Side-chain chemistry of a nanobody interface with a DUF11 domain-containing protein

A site built from exposed strands sets a binder a mixed chemical problem: backbone groups need hydrogen-bond partners, while nonpolar side chains lie beside charges that are costly to take out of water. The target here, a DUF11 domain-containing protein from Thermaceae, presents such a surface, with leucines and valines interspersed among aspartates and arginines. All structures and binding effects described here are predicted, not measured.

Target sequence: MMKHFGWRFATGLLCLIGLALAQASSDIRLDLKAFRVVSVQEQNRTVERLEPALDAKPGQVIQYQLTALNTLTSPLRRVALVIPIPPTTAYQAQSALPLRLGDTLVVPEFSFDGGKSYGHPPLKRKLKVVENGKEVEKEVEVKPEEYTHARWIIPQMEPQQTLTLTLRVIVR

Starting nanobody (VHH) sequence: QLQLVESGGGLVQAGGSMRLSCAASRNIFNFEIGWHRQAPGKQRELVAKIGIFLTYYADSVKGRFTISRDNTKNTVYLQMNSLKVEDTAVYYCAASEYSDPQDYWGQGTQVTVSS

Backbone model:
Amino acid sequence: MMKHFGWRFATGLLCLIGLALAQASSDIRLDLKAFRVVSVQEQNRTVERLEPALDAKPGQVIQYQLTALNTLTSPLRRVALVIPIPPTTAYQAQSALPLRLGDTLVVPEFSFDGGKSYGHPPLKRKLKVVENGKEVEKEVEVKPEEYTHARWIIPQMEPQQTLTLTLRVIVR
Amino acid sequence: QLQLVESGGGLVQAGGSMRLSCAASRNIFNFEIGWHRQAPGKQRELVAKIGIFLTYYADSVKGRFTISRDNTKNTVYLQMNSLKVEDTAVYYCAASEYSDPQDYWGQGTQVTVSS
């Protein structure tokens, strides 16, 4: 049973120092939600609705939403937030939304190697191919369906700031 | 229940390196695990944190400290390079399970950096 931690009876004495004691709990809270994206017709327009993703079936579009909350009283700088792309899905190109923070636009970067390295699309890999009987190295574009992770590098999260990061995948 | 045991602390010369380990009593795949430190007379501060959805370093340690985890050993490491006297503190390992407000804390390990 989670009890309401002592903010109620500590307010008078610990308002000045109680914030430091409250930091014993998680300092960055994360929540990942998944929704099924469905298209419906409303008032002669096609609109999208988000429904709970209870079962995943091939061909369905799933929207992942990662919510991050800075519970600290100080800003956090250069926070890397990551949405892993399940291997049973394929990343839907251009669905990972940039995040606007004041005058800064945080553009996501992607990995195709399990999060070992990241770059901005189009991503390239080097392959060795045989041309005229000789092995040569060529760069080949990595397709969005091969992406394994999306990452946003957040310059600064203010105290109590909540950020939501989204992308879509197609169930294989 | 998750138990966390820190090790690797001690005395080191400024400019030196040290690695802290945080051994967990069970699988840590779904945990966000981090290091906090508290210097004498100061408030506890978050130093670094790692998990499936997150990597973070405090500005004071960025470029010098590296957090990593080994899920096969249920252990999180803090590699501390280019140590400064200001890094002297008790270092605590802390973990929380994804979407669960309950926290787990180790007992702490002393790191002392001498000039």

Residues are numbered sequentially along each chain, not by an antibody scheme. Each round compares a variant with the working design, the best so far, which is initially the starting nanobody.

Round 1 makes the changes T55→I + Y56→N in CDR2. The binder's T55 shares a backbone hydrogen bond with target A80, and its Y56 rests against target L76 and V79. The variant comes out far behind in the prediction, with no reliable binding pose. Loss of the aromatic ring is a plausible cause, although the two changes cannot be separated.

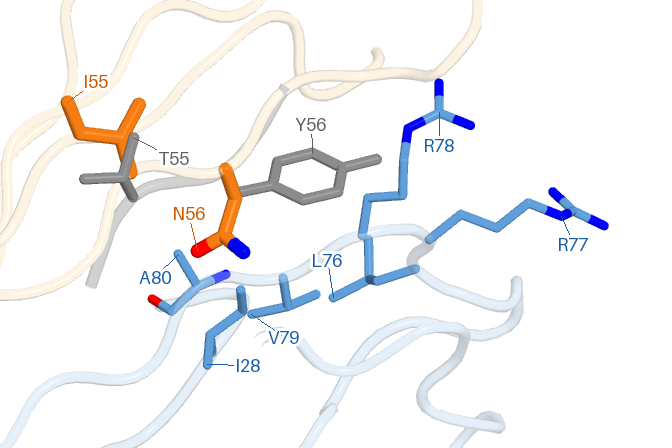
T55→I + Y56→N, overlaid on the earlier pose near target L76, V79 and A80, with old side chains in gray, new ones in orange and target residues in blue. Each close-up shows one of several predicted models, with close polar atoms joined by dashes; a bond that most other predictions lack is treated as absent in the text.

Round 2 tests F53→T. This CDR2 phenylalanine lies against target L32, L66 and P84, and its backbone pairs with that of target V82. Predicted affinity is much lower, and the complex cannot be modelled with confidence. Threonine is probably too short and polar to cover this hydrophobic patch.

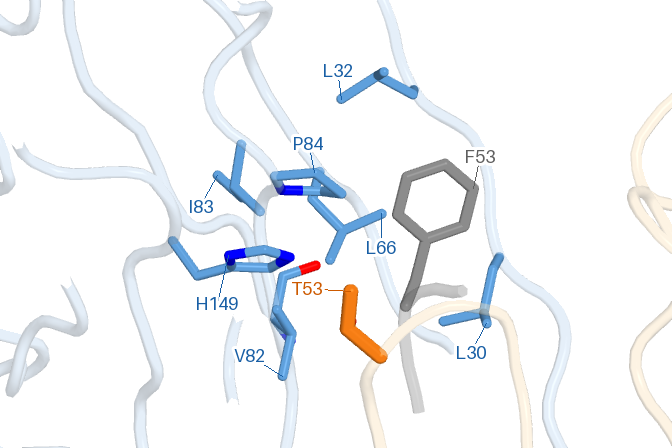
F53→T, overlaid on the earlier pose among target L32, L66, V82 and P84.

In round 3, Y56→D alone replaces the ring that covers target L76 and V79. The change is predicted to be strongly deleterious, and no dependable pose emerges. Aspartate likely gives up nonpolar contact while bringing a charge to a surface that cannot compensate for it.

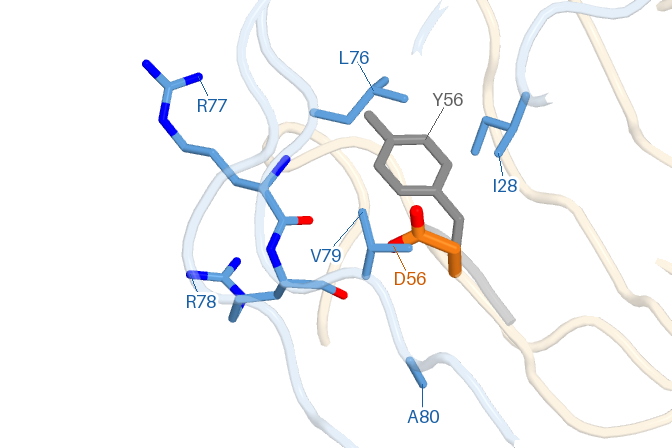
Y56→D, overlaid on the earlier pose beside target I28, L76 and V79.

Round 4 combines F53→Y + D103→S. The phenylalanine occupies the patch around target L66, while D103 in CDR3 touches target A24 and S25 and hydrogen-bonds to the backbone of target S26. Predicted affinity is lower. The tyrosine keeps the old contacts and also reaches target L30, whereas the serine finds no lasting partner. The cost could come from a hydroxyl among leucines, the lost CDR3 contacts, or both.

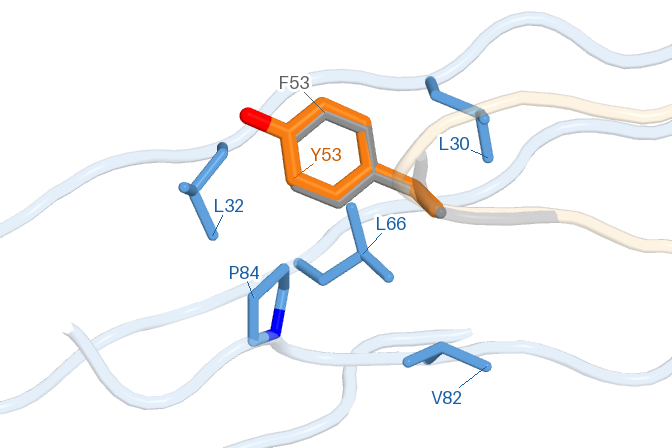
F53→Y with target L30, L32, L66, V82 and P84.

Round 5 introduces Y56→F + S96→E, altering the ring on target L76 and V79 and a CDR3 serine that hydrogen-bonds to target S26. The pair falls far behind in the prediction and has no trustworthy pose. Glutamate may be too large for the serine's place, or the tyrosine hydroxyl may matter in a way its contacts do not reveal.

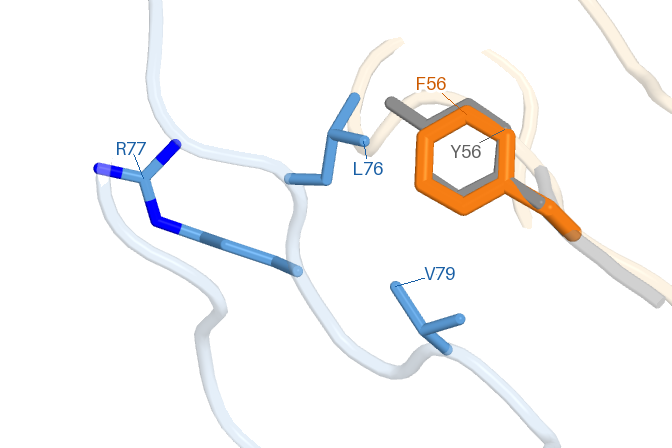
Y56→F, overlaid on the earlier pose near target L76, R77 and V79.

In round 6, Y56→F + D103→I changes the same tyrosine together with the aspartate beside target A24, S25 and S26. Predicted affinity is far lower, and the binder's placement is uncertain. Y56→F is common to this round and the previous one, which casts suspicion on it, but isoleucine also removes a polar interaction.

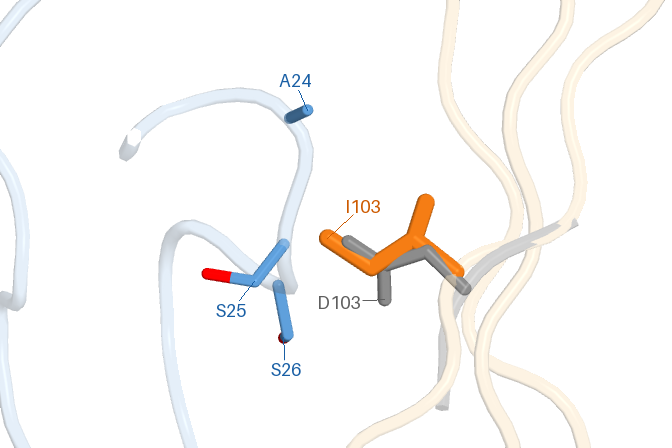
D103→I, overlaid on the earlier pose beside target A24, S25 and S26.

Round 7 tries L54→R + T55→Y. In CDR2, L54 contacts target I28 and L30, next to the backbone bond between binder T55 and target A80. The combination is predicted to be highly deleterious, with no convincing pose. A charge against aliphatic side chains, or extra bulk along the paired backbones, could be responsible.

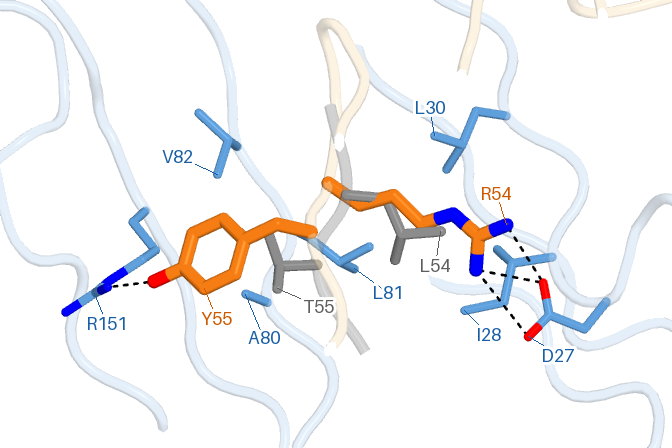
L54→R + T55→Y with target I28, L30, A80 and V82.

Round 8 makes the single change Y56→R, opposite target L76 and V79. It comes out far behind in the prediction and leaves the pose unresolved. Since charges of both signs fare poorly here, the likely requirement is an uncharged packing surface.

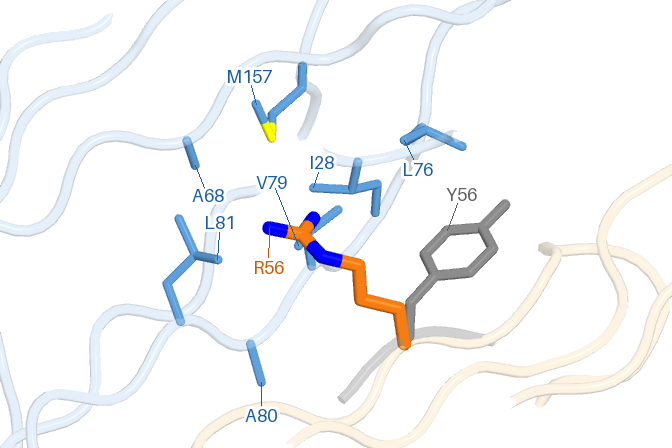
Y56→R, overlaid on the earlier pose near target I28, L76, V79 and L81.

Round 9 applies L54→Y to the leucine that meets target I28 and L30. Predicted affinity is much lower, and no reliable contacts can be assigned. Like arginine, tyrosine is larger and more polar than leucine, suggesting that this position suits a compact aliphatic group.

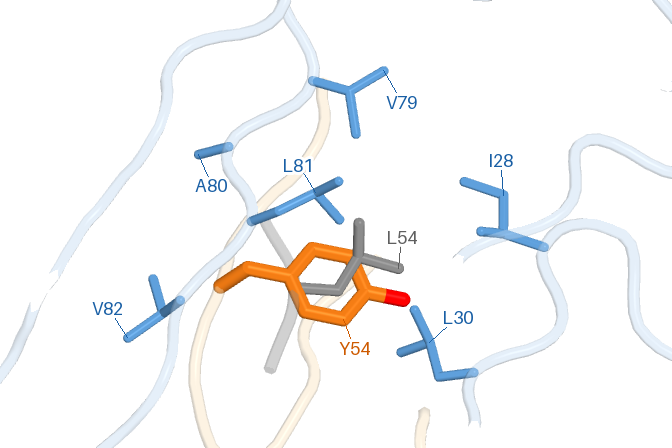
L54→Y, overlaid on the earlier pose among target I28, L30 and L81.

Round 10 pairs E32→R + S96→T. The CDR1 glutamate lies against target L30, and the CDR3 serine bonds to target S26. Together the changes are predicted to be strongly deleterious, and no well-defined complex results. Either the longer, oppositely charged arginine or threonine's extra methyl might interfere. The starting sequence remains the working design.

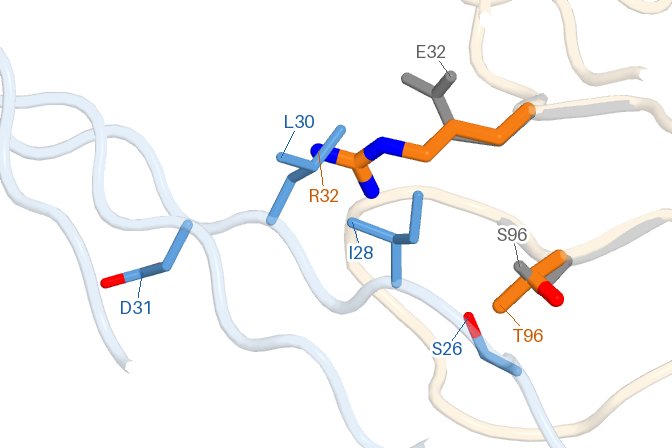
E32→R + S96→T, overlaid on the earlier pose near target S26, I28, L30 and D31.

In round 11, E32→D shortens the acidic side chain on target L30 by one methylene. The variant comes out ahead in the prediction and becomes the working design. The aspartate only grazes target L30. Elsewhere, binder Y56 gains contact with target I28, binder L46 shifts from target D27 to L72, and binder W105 stops packing against target A24. Drawing a carboxylate back from a leucine may let the interface settle better, though the contacts do not establish this.

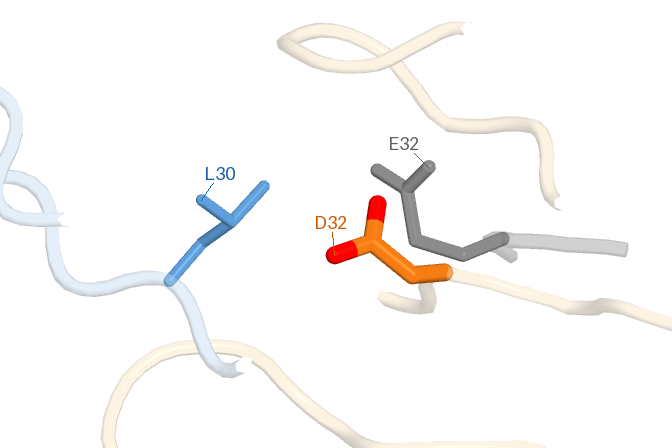
E32→D beside target L30.

Round 12 tests F53→M. In the working design, the ring now touches target L30 as well as L32, L66 and P84. Predicted affinity is higher, and the change is carried forward. Methionine retains the backbone bond to target V82 and trades packing against target L30 for V82, while binder I52 and W105 lose contact with target P84 and S25, respectively. A flexible, nonpolar chain may follow this patch more closely than a rigid ring while supplying the reach that threonine lacks.

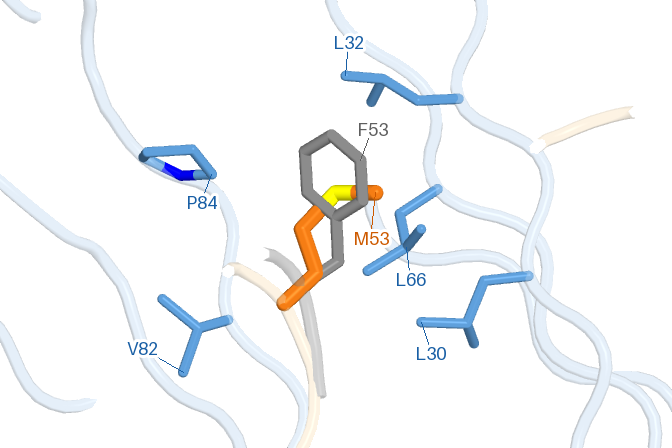
F53→M among target L30, L32, L66, V82 and P84.

Round 13 introduces S96→D at a serine that now only brushes target S26, I28 and R29. The change is predicted to be neutral and is not kept. The aspartate packs against target R29 and forms a salt bridge with it, but also approaches target D27, so attraction and repulsion may roughly cancel.

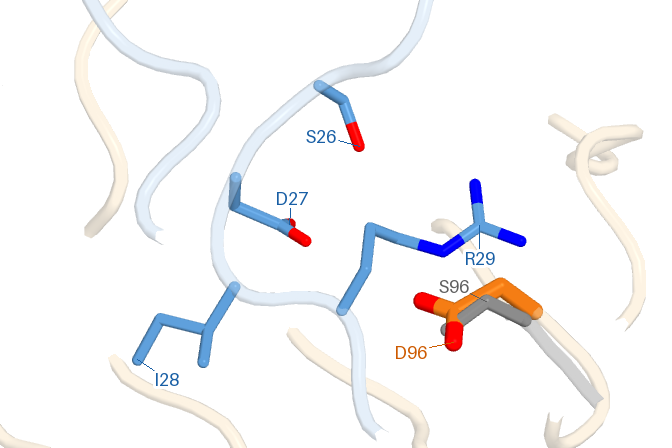
S96→D with target S26, D27, I28 and R29.

Round 14 makes the change D103→T. At this stage the aspartate touches target S25, hydrogen-bonds to the backbone of target S25 and S26, and forms a salt bridge with target R29. Predicted affinity is essentially unchanged, so the working design keeps aspartate. Threonine hydrogen-bonds to target R29, which suggests that a neutral polar contact can suffice here.

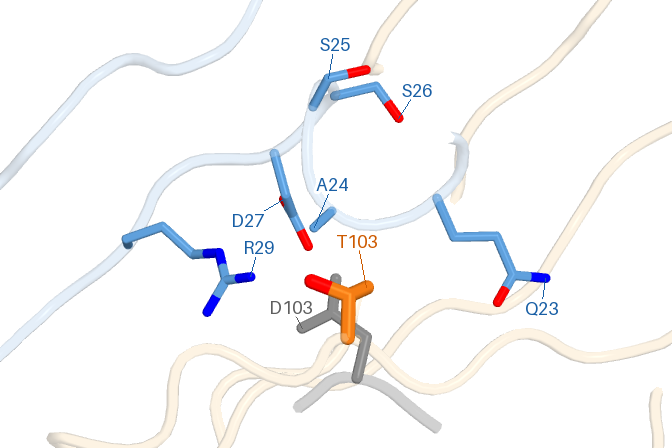
D103→T near target S25, S26 and R29.

Round 15 combines Y98→I + D100→S in CDR3, where the tyrosine leans on target L30 and the aspartate's backbone hydrogen-bonds to target R29. The pair is predicted to be beneficial and is retained. Both interactions persist, and the intervening binder S99 now packs against target D31 and bonds to the backbone of target L32. Smaller side chains may let the loop lie closer to the strand, but neither change can be credited alone.

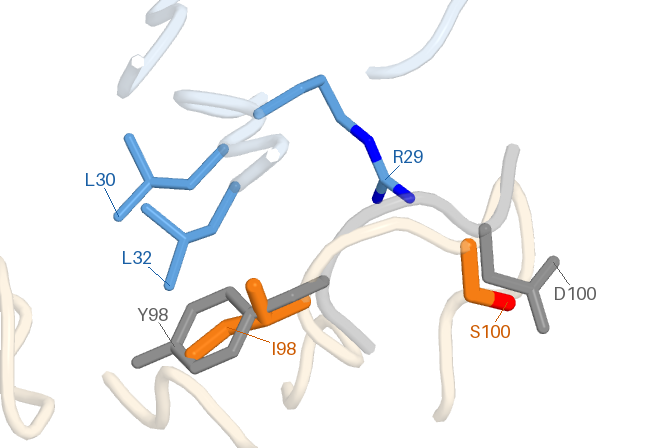
Y98→I + D100→S with target R29, L30 and L32.

The best design overall carries E32→D + F53→M + Y98→I + D100→S. It comes out far ahead of the start in the prediction, and its interface is modelled with confidence.

Final sequence: QLQLVESGGGLVQAGGSMRLSCAASRNIFNFDIGWHRQAPGKQRELVAKIGIMLTYYADSVKGRFTISRDNTKNTVYLQMNSLKVEDTAVYYCAASEISSPQDYWGQGTQVTVSS

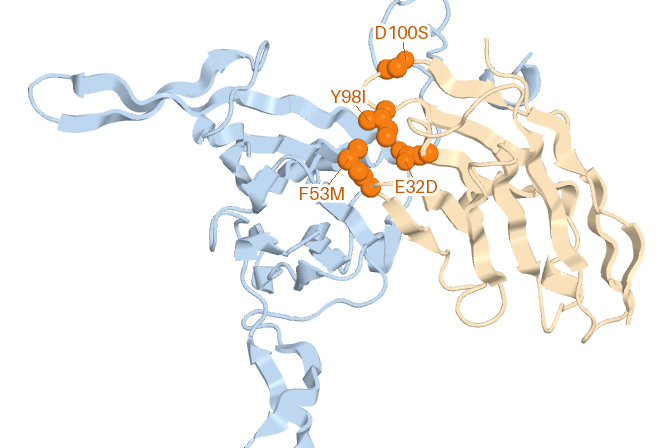
The whole final complex, with the target in pale blue, the binder in pale orange and side chains that differ from the start as orange spheres.

The predictions favor a binder whose CDR2 pairs its backbone, at positions 53 and 55, with target V82 and A80 while covering the neighboring nonpolar surface. Binder position 53 suits a sizeable hydrophobic side chain, with methionine the best tried. Position 54 favors leucine against target I28, and position 56 favors tyrosine over target I28, L76 and V79. Around this core, the model places salt bridges from binder K49 to target D27 and from binder D59 to target R77, although no round tests them.

Along the target strand from R29 to L32, the predictions prefer a short aspartate at binder position 32 and the CDR3 combination of I98 and S100, flanking a hydrogen-bonding S99. Binder position 96 accepts serine or aspartate, and position 103 aspartate or threonine, so an extra salt bridge need not raise predicted affinity. The choices to avoid lie mainly in CDR2: a small polar residue at 53, a bulky and more polar one at 54, and a charge of either sign at 56.